# Fitting a nanobody to an XRE family regulator

The surface this nanobody covers is made of short stretches of helix and their adjoining loops, with a mix of hydrophobic, polar and charged side chains. It belongs to an XRE family transcriptional regulator from Clostridia.

Target sequence: MKREKLITLRKKSNLTQVQVADMVAINRSHYGFIENGERNPSFEVAHKISDAFGVTIEEAFPEEIFFGNRCYIKKQESA

Starting nanobody (VHH): DVQLQASGGGSVQAGGSLRLSCVASQNLGSMWQLGWYRQVPGSQRERVALILGAIIRYAGSVEGRFTISRDNAKNSIYLQMNNLKPEDSAVYYCRALKGSSYWGQGTQVTVSS

Co-folded model of the target and the binder:
Amino acid sequence: MKREKLITLRKKSNLTQVQVADMVAINRSHYGFIENGERNPSFEVAHKISDAFGVTIEEAFPEEIFFGNRCYIKKQESA
Amino acid sequence: DVQLQASGGGSVQAGGSLRLSCVASQNLGSMWQLGWYRQVPGSQRERVALILGAIIRYAGSVEGRFTISRDNAKNSIYLQMNNLKPEDSAVYYCRALKGSSYWGQGTQVTVSS
């Protein structure tokens, strides 16, 4: 659901969602939807977010797989 | 556009210290990710240190020896480099990131044994 890793990274940096959106040059509501799990980022956007936090894309988006510029969610077999 | 100018490089013997400076053409607020990278010929540029808000990160090879800092009044970013080793020899680049990424021109650090 929510992308908890992004929330943790942002809060540790003492930044708002608006501030992160400004840092990566995307719409503030777009970043909010990504962080809340309501929208998947393109690879380009995911890379910008990861770079802004100084982490690898695998660290920022641990449940995602990127193929080309598209984002796919890793399948969970049991919960 | 932000322009960055790095300086403070030079030659020192192993165990010595240097302080790199990077002056920006405009104010850099707390929402800027600021960093130092280094590159030896034939290799990829590697991250040495960064600062973003309350987060400071270092490459493992420099942790405990290097300190990144900023002075907003002077539009400046610093890298204090202590206990320098020959493997620290490289061209050092500062970077400022907000929306777009801006790079300094680099400053050479040479550490002799």

All structures and shifts in binding here come from computation, and none has been measured. Numbering is sequential along each chain, with no antibody scheme applied. Each mutant is built on the current lead, meaning the best design so far, and every change is in the binder.

## CDR2 beside the target's Gly54 loop

The first mutant combines leucine 50 to phenylalanine, glycine 53 to lysine and arginine 57 to valine. In the starting design, Leu50 rests against target Gly54, Gly53 grazes target Ser13, and Arg57 brushes target Leu9, Phe53, Gly54 and Val55. The modelled interface after these changes is plausibly less stable, so they are dropped. No reliable pose emerges, and the loss cannot be pinned on any one change.

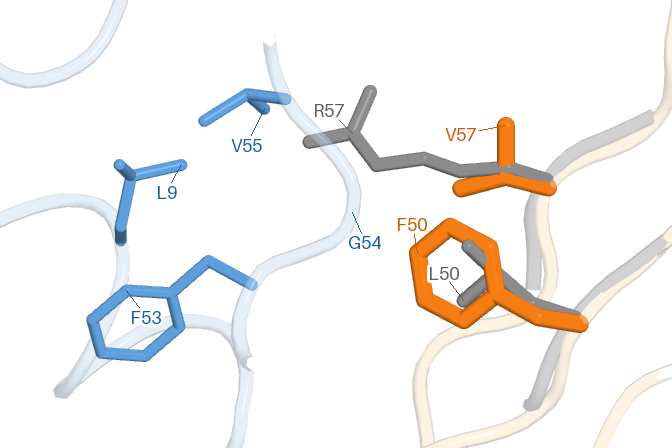
Arginine 57 to valine and leucine 50 to phenylalanine overlaid on the earlier pose, with old side chains gray, new ones orange, and target Leu9, Phe53, Gly54 and Val55 blue. Throughout, dashed lines are the polar contacts of just the one model drawn; the description keeps to bonds found in a majority of the models.

Arginine 57 to lysine alters only that light contact around target Gly54. In the prediction, this mutant behaves as a binder about equivalent to the current lead, and Arg57 stays. Its placement is uncertain, but one flexible, positive side chain can apparently stand in for another here.

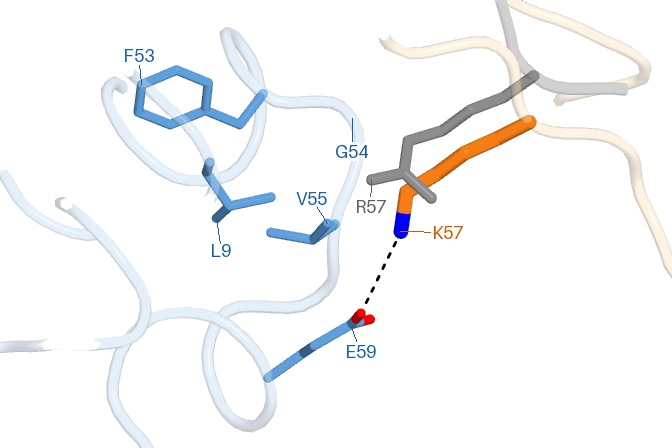
Arginine 57 to lysine near target Leu9, Phe53, Gly54, Val55 and Glu59.

Arginine 57 to tryptophan puts a large aromatic group at the same spot. When it is introduced into the current lead, predicted binding is weakened, and the change is discarded. There is no dependable structure to inspect. Since lysine is tolerated, either the lost charge or the rigid bulk could be responsible.

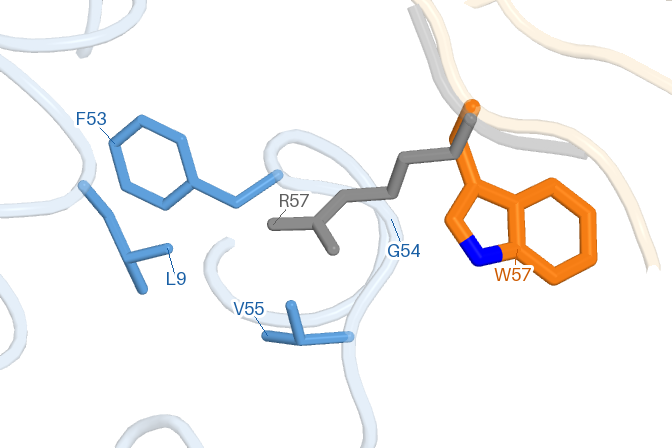
Arginine 57 to tryptophan overlaid on the earlier pose, beside target Leu9, Phe53, Gly54 and Val55.

## Around target Met23, Asp51 and Ala52

Glutamine 33 to proline replaces a CDR1 residue that hydrogen bonds to the backbone of target Asp51 and Ala52. The model reports improved binding, and this becomes the current lead. Pro33 gives up those bonds and sits against target Met23 and Ala52. Binder Trp32 gains contact with target Asp22 and Met23, and binder Ile55 with target Leu9, while binder Leu97 leaves target Asp51. Proline restricts the backbone, so it may hold CDR1 in a shape that packs well.

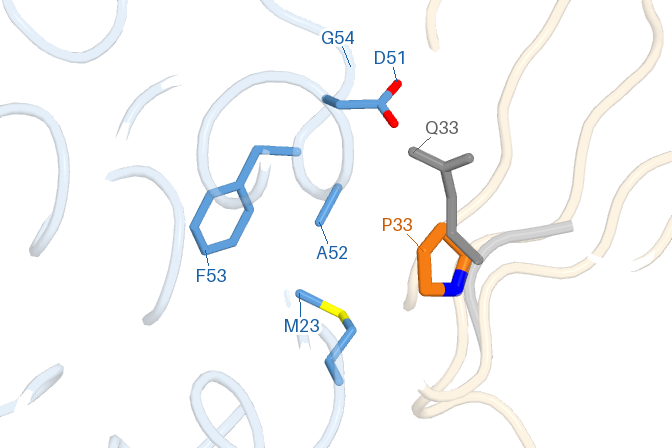
Glutamine 33 to proline with target Met23, Asp51 and Ala52.

Arginine 95 to threonine shortens the CDR3 residue that forms a salt bridge with target Asp51. Relative to the current lead, this is predicted to be highly detrimental to binding, so Arg95 stays. The mutant cannot be placed with confidence. The likely cause is the missing salt bridge, as threonine has neither the charge nor the reach to make it.

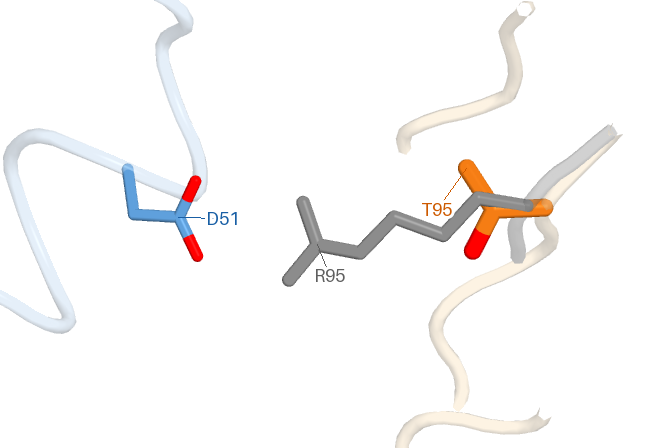
Arginine 95 to threonine overlaid on the earlier pose, opposite target Asp51.

Next come leucine 50 to asparagine, leucine 97 to tyrosine and glycine 99 to arginine. Leu50 lies against target Gly54 and Leu97 against target Ala52, while Gly99 shares a backbone-to-backbone hydrogen bond with target Met23. Predicted affinity is greatly diminished versus the current lead, and none is kept. No clear binding mode results. Larger side chains might crowd CDR3, or position 50 might miss its hydrophobic bulk, but the effects cannot be separated.

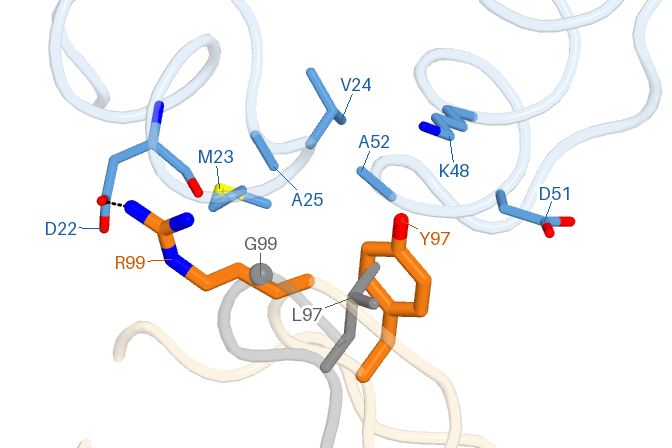
Glycine 99 to arginine and leucine 97 to tyrosine near target Asp22, Met23, Asp51 and Ala52.

## The target's Ser13 edge and the neighbouring helices

Glycine 53 to alanine, alanine 54 to valine and arginine 95 to aspartate arrive together. Binder Gly53 skims target Ser13, Ala54 skims target Lys12 and Ser13, and Arg95 pairs with target Asp51. The computed interface is plausibly far less stable, so the current lead stands. The new contacts are unresolved. A carboxylate facing target Asp51 should be repelled, which fits the threonine result and leaves the two CDR2 changes unjudged.

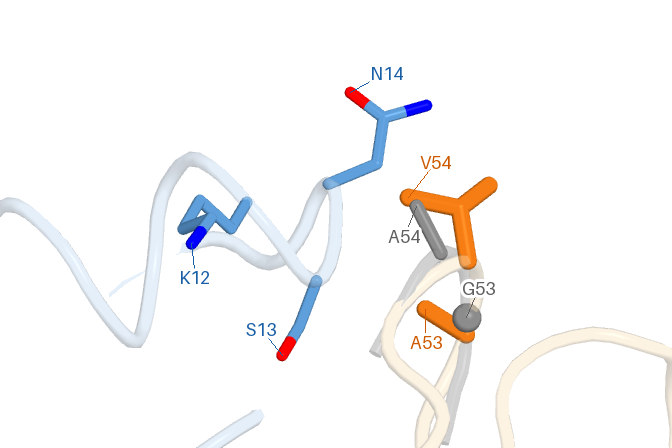
Glycine 53 to alanine and alanine 54 to valine overlaid on the earlier pose, by target Lys12, Ser13 and Asn14.

Glycine 53 to asparagine adds a side chain where the binder only just reaches target Ser13. This mutant behaves as an improved binder in the model and becomes the current lead, carrying Pro33 and Asn53. The asparagine hydrogen bonds to the backbone of target Ser13 and Asn14, although binder Ile55 loses target Leu9. Backbone groups often lack partners where a helix ends, which probably explains why an amide suits this spot.

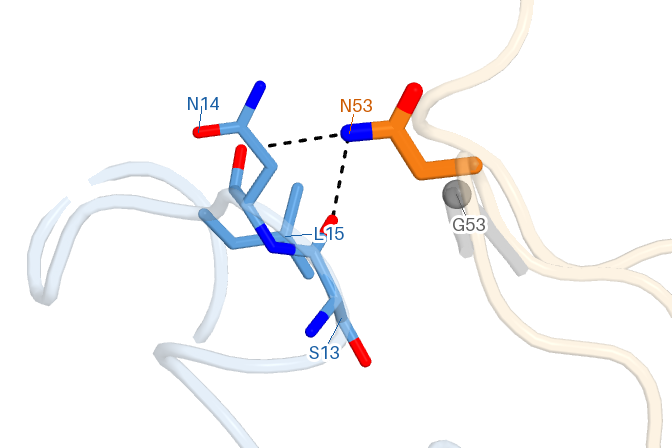
Glycine 53 to asparagine with target Ser13, Asn14 and Leu15.

Proline 33 to isoleucine swaps the ring lying against target Met23 and Ala52 for a branched hydrophobic group. With this in the current lead, predicted binding is sharply weakened, and Pro33 stays. No trustworthy pose is available, but hydrophobicity alone seems insufficient. Isoleucine offers neither proline's backbone constraint nor glutamine's hydrogen-bonding amide.

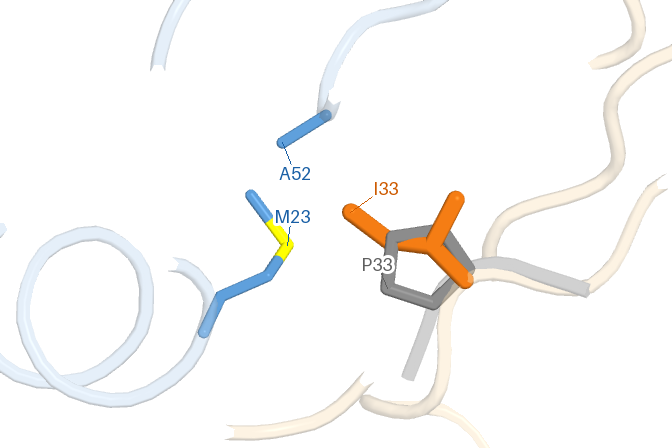
Proline 33 to isoleucine overlaid on the earlier pose, beside target Met23 and Ala52.

In CDR3, arginine 95 to leucine, leucine 97 to methionine and glycine 99 to glutamate alter the partners of target Asp51, Ala52 and Met23, respectively. The model reports severely impaired binding, and the set is dropped. The geometry is uncertain. Losing the salt bridge is again a reasonable suspect, though either other change could contribute.

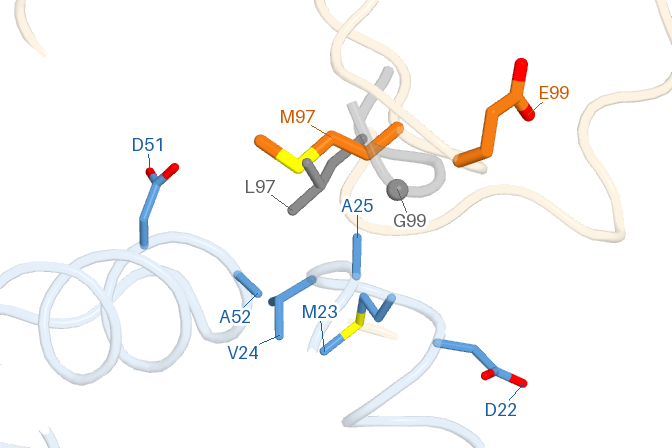
Leucine 97 to methionine and glycine 99 to glutamate overlaid on the earlier pose, near target Asp22, Met23, Asp51 and Ala52.

Another mutant combines leucine 52 to phenylalanine, isoleucine 55 to leucine and leucine 97 to methionine. Leu52 nestles among target Ser13, Leu15 and Phe53, Ile55 lies along target Lys12 and Ser13, and Leu97 meets target Ala52. The combination is expected to be very detrimental to binding and is not kept.

The nanobody now docks differently. Phe52 touches target Leu15, Met23 and Ala52, and Met97 reaches target Gln19. Leu55 moves to target Met23, Lys48, Asp51 and Ala52, with a main-chain hydrogen bond to that aspartate. All three changes preserve hydrophobicity, which suggests that the original fit also depends on shape.

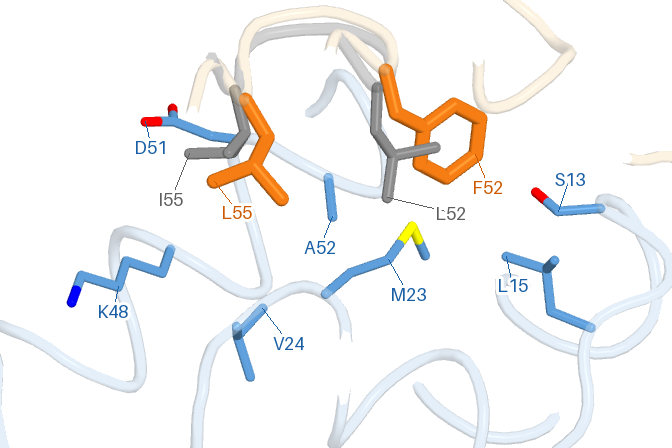
Leucine 52 to phenylalanine and isoleucine 55 to leucine, with the old binder overlaid on the new pose, near target Leu15, Met23, Asp51 and Ala52.

## CDR1 and its neighbours across target Gln19 and Met23

Proline 33 to glycine removes the side chain touching target Met23 and Ala52. Computed affinity falls far below that of the current lead, which is retained. The model settles on no convincing arrangement. Glycine presumably loosens the loop while supplying neither proline's packing nor glutamine's polar side chain.

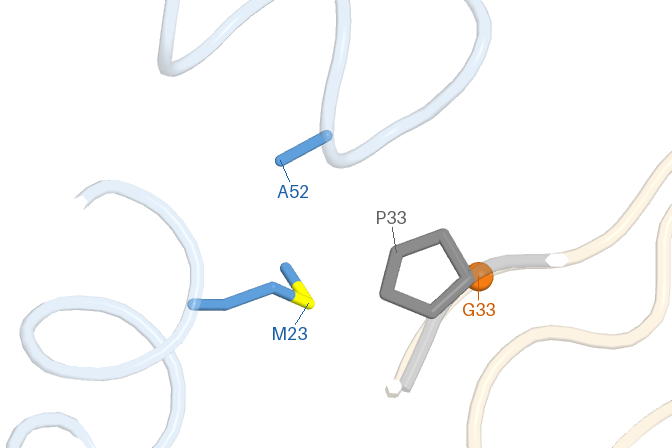
Proline 33 to glycine with target Met23 and Ala52.

Tryptophan 32 to tyrosine comes with proline 33 to glutamine and alanine 54 to valine. Trp32 leans on target Asp22 and Met23, Pro33 on target Met23 and Ala52, and Ala54 lightly touches target Lys12 and Ser13. The predicted interface is plausibly more stable, and all three join Asn53 in the current lead.

Tyr32 lies against target Leu15, Gln19 and Met23 and hydrogen bonds to Gln19. The restored Gln33 again bonds to the backbone of target Asp51 and Ala52, and Val54 fits against target Ser13 and Asn14. Binder Arg57 gains a hydrogen bond to the target Gly54 backbone but loses its packing with target Val55. Binder Met31 and Leu52 lose target Gln19 and Leu15, respectively. The added hydrogen bonds and packing may outweigh those losses, though no single change can be credited. Since proline outperforms glutamine in the starting design, the preference at position 33 may depend on its neighbours.

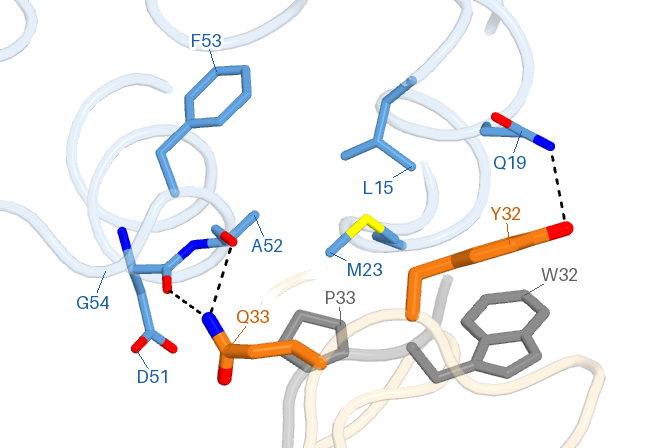
Tryptophan 32 to tyrosine and proline 33 to glutamine with target Leu15, Gln19, Met23, Asp51 and Ala52.

Now take tyrosine 32 to glycine, arginine 57 to tryptophan and glycine 99 to leucine. Tyr32 covers target Leu15, Gln19 and Met23, Arg57 bonds to the backbone of target Phe53 and Gly54, and Gly99 to that of target Met23. This mutant is modelled as a badly compromised binder and is set aside. Its pose is unreliable. Removing the tyrosine ring probably costs packing, and Trp57 is unfavorable by itself in the starting design, but each change's share is unknown.

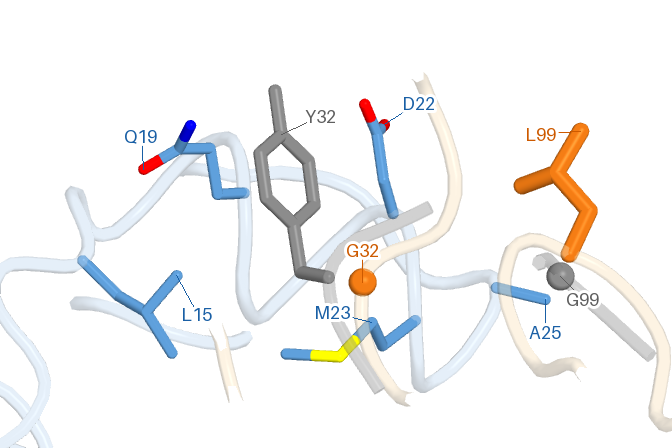
Glycine 99 to leucine and tyrosine 32 to glycine near target Leu15, Gln19, Asp22 and Met23.

## The CDR2 rim and the CDR3 contacts

Methionine 31 to isoleucine is paired with arginine 57 to lysine. Met31 has no persistent target contact at this stage, while Arg57 hydrogen bonds to the backbone of target Phe53 and Gly54. When both enter the current lead, predicted binding is improved, so both are carried forward. Ile31 also lacks a lasting contact, and Lys57 merely grazes target Phe53, Gly54 and Val55. The contacts do not explain this gain.

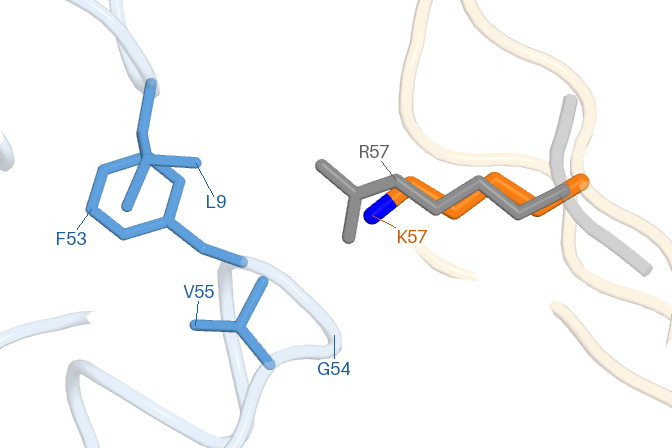
Arginine 57 to lysine beside target Leu9, Phe53, Gly54 and Val55.

Lysine 57 to phenylalanine and lysine 98 to isoleucine replace residues that lightly touch the target, Lys57 around Gly54 and Lys98 at Met23. The model reports impaired binding, so both lysines stay. Phe57 only brushes target Phe53, and Ile98 target Asp22 and Met23. The mutant seems to surrender positive charge without gaining useful hydrophobic burial.

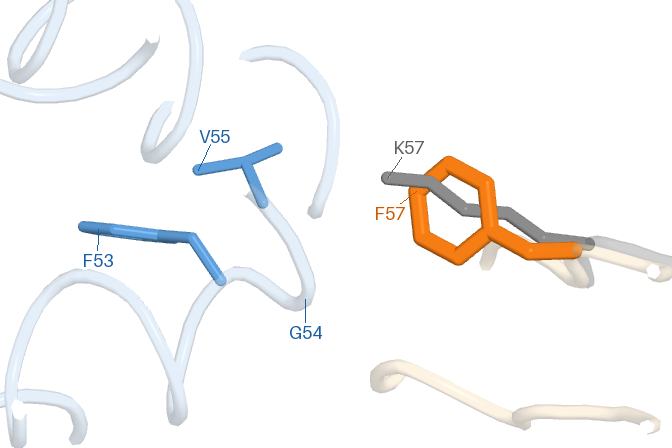
Lysine 57 to phenylalanine with target Phe53, Gly54 and Val55.

Leucine 50 to threonine shrinks a residue that by now makes only glancing contact with target Gly54. Relative to the current lead, it is predicted to be detrimental to binding, and Leu50 stays. Thr50 has no consistent contact with the target. Leucine may fill space at the interface or support nearby binder side chains.

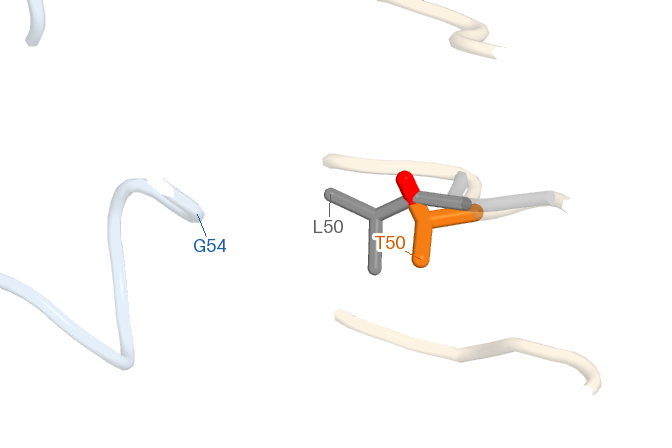
Leucine 50 to threonine near target Gly54.

Valine 54 to isoleucine adds one carbon to the side chain resting on target Ser13 and Asn14. Predicted affinity is essentially retained, and the current lead keeps Val54. Ile54 touches the same residues, so the extra carbon appears to be accommodated without adding much.

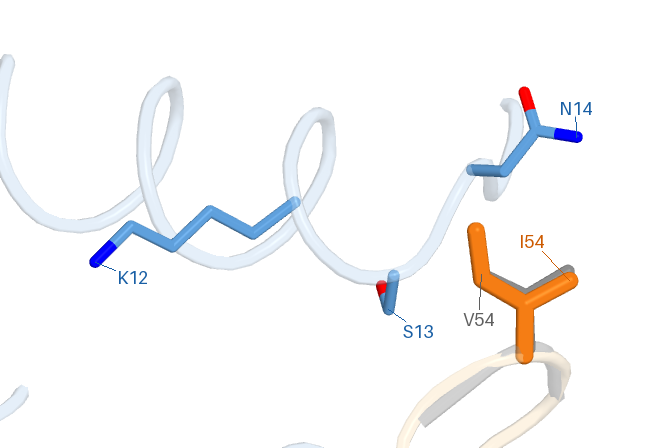
Valine 54 to isoleucine with target Lys12, Ser13 and Asn14.

Leucine 97 to tryptophan enlarges the CDR3 residue against target Ala52. The modelled interface is plausibly much less stable, and Leu97 stays. Trp97 spreads over target Met23, Asp51 and Ala52, but binder Arg95 loses its salt bridge to target Asp51, and binder Arg47 loses its packing against target Gly54. The large ring probably gains its contacts by displacing a more valuable interaction.

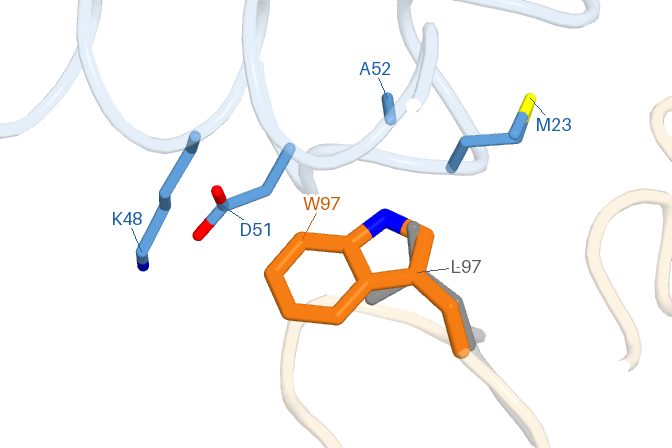
Leucine 97 to tryptophan with target Met23, Lys48, Asp51 and Ala52.

## The whole interface

The best design carries methionine 31 to isoleucine, tryptophan 32 to tyrosine, glycine 53 to asparagine, alanine 54 to valine and arginine 57 to lysine. It is predicted to bind far better than the starting nanobody, and its interface is modelled with confidence.

Final sequence: DVQLQASGGGSVQAGGSLRLSCVASQNLGSIYQLGWYRQVPGSQRERVALILNVIIKYAGSVEGRFTISRDNAKNSIYLQMNNLKPEDSAVYYCRALKGSSYWGQGTQVTVSS

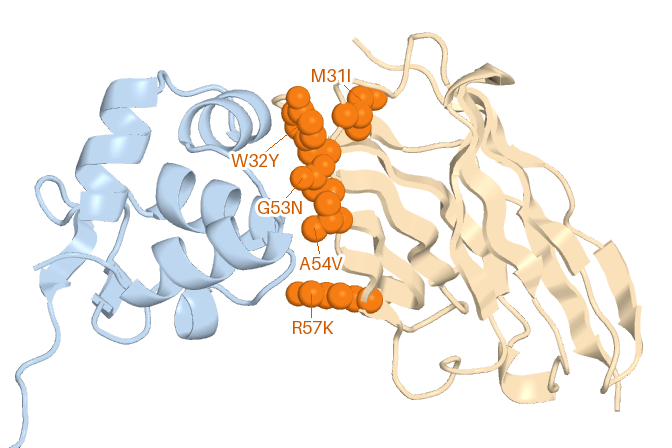
The whole final complex, with the target pale blue, the binder pale orange and side chains that differ from the start as orange spheres.

The predictions favor a binder that pairs Arg95 with target Asp51 and hydrogen bonds to the target's exposed backbone. Binder Gln33 does this at target Asp51 and Ala52, Asn53 at target Ser13 and Asn14, framework Arg47 at target Gly54, and Gly99 at target Met23. Around these bonds, they favor closely fitted packing: a hydrogen-bonding aromatic, Tyr32, over target Leu15, Gln19 and Met23, aliphatic side chains at binder positions 52, 54 and 55 around target Ser13, and leucines at binder positions 50 and 97. Binder position 57 does best with lysine or arginine.

They argue against replacing Arg95, putting tryptophan at binder position 57 or 97, or shrinking Leu50 to threonine. At binder position 33, they favor glutamine or proline and disfavor isoleucine and glycine.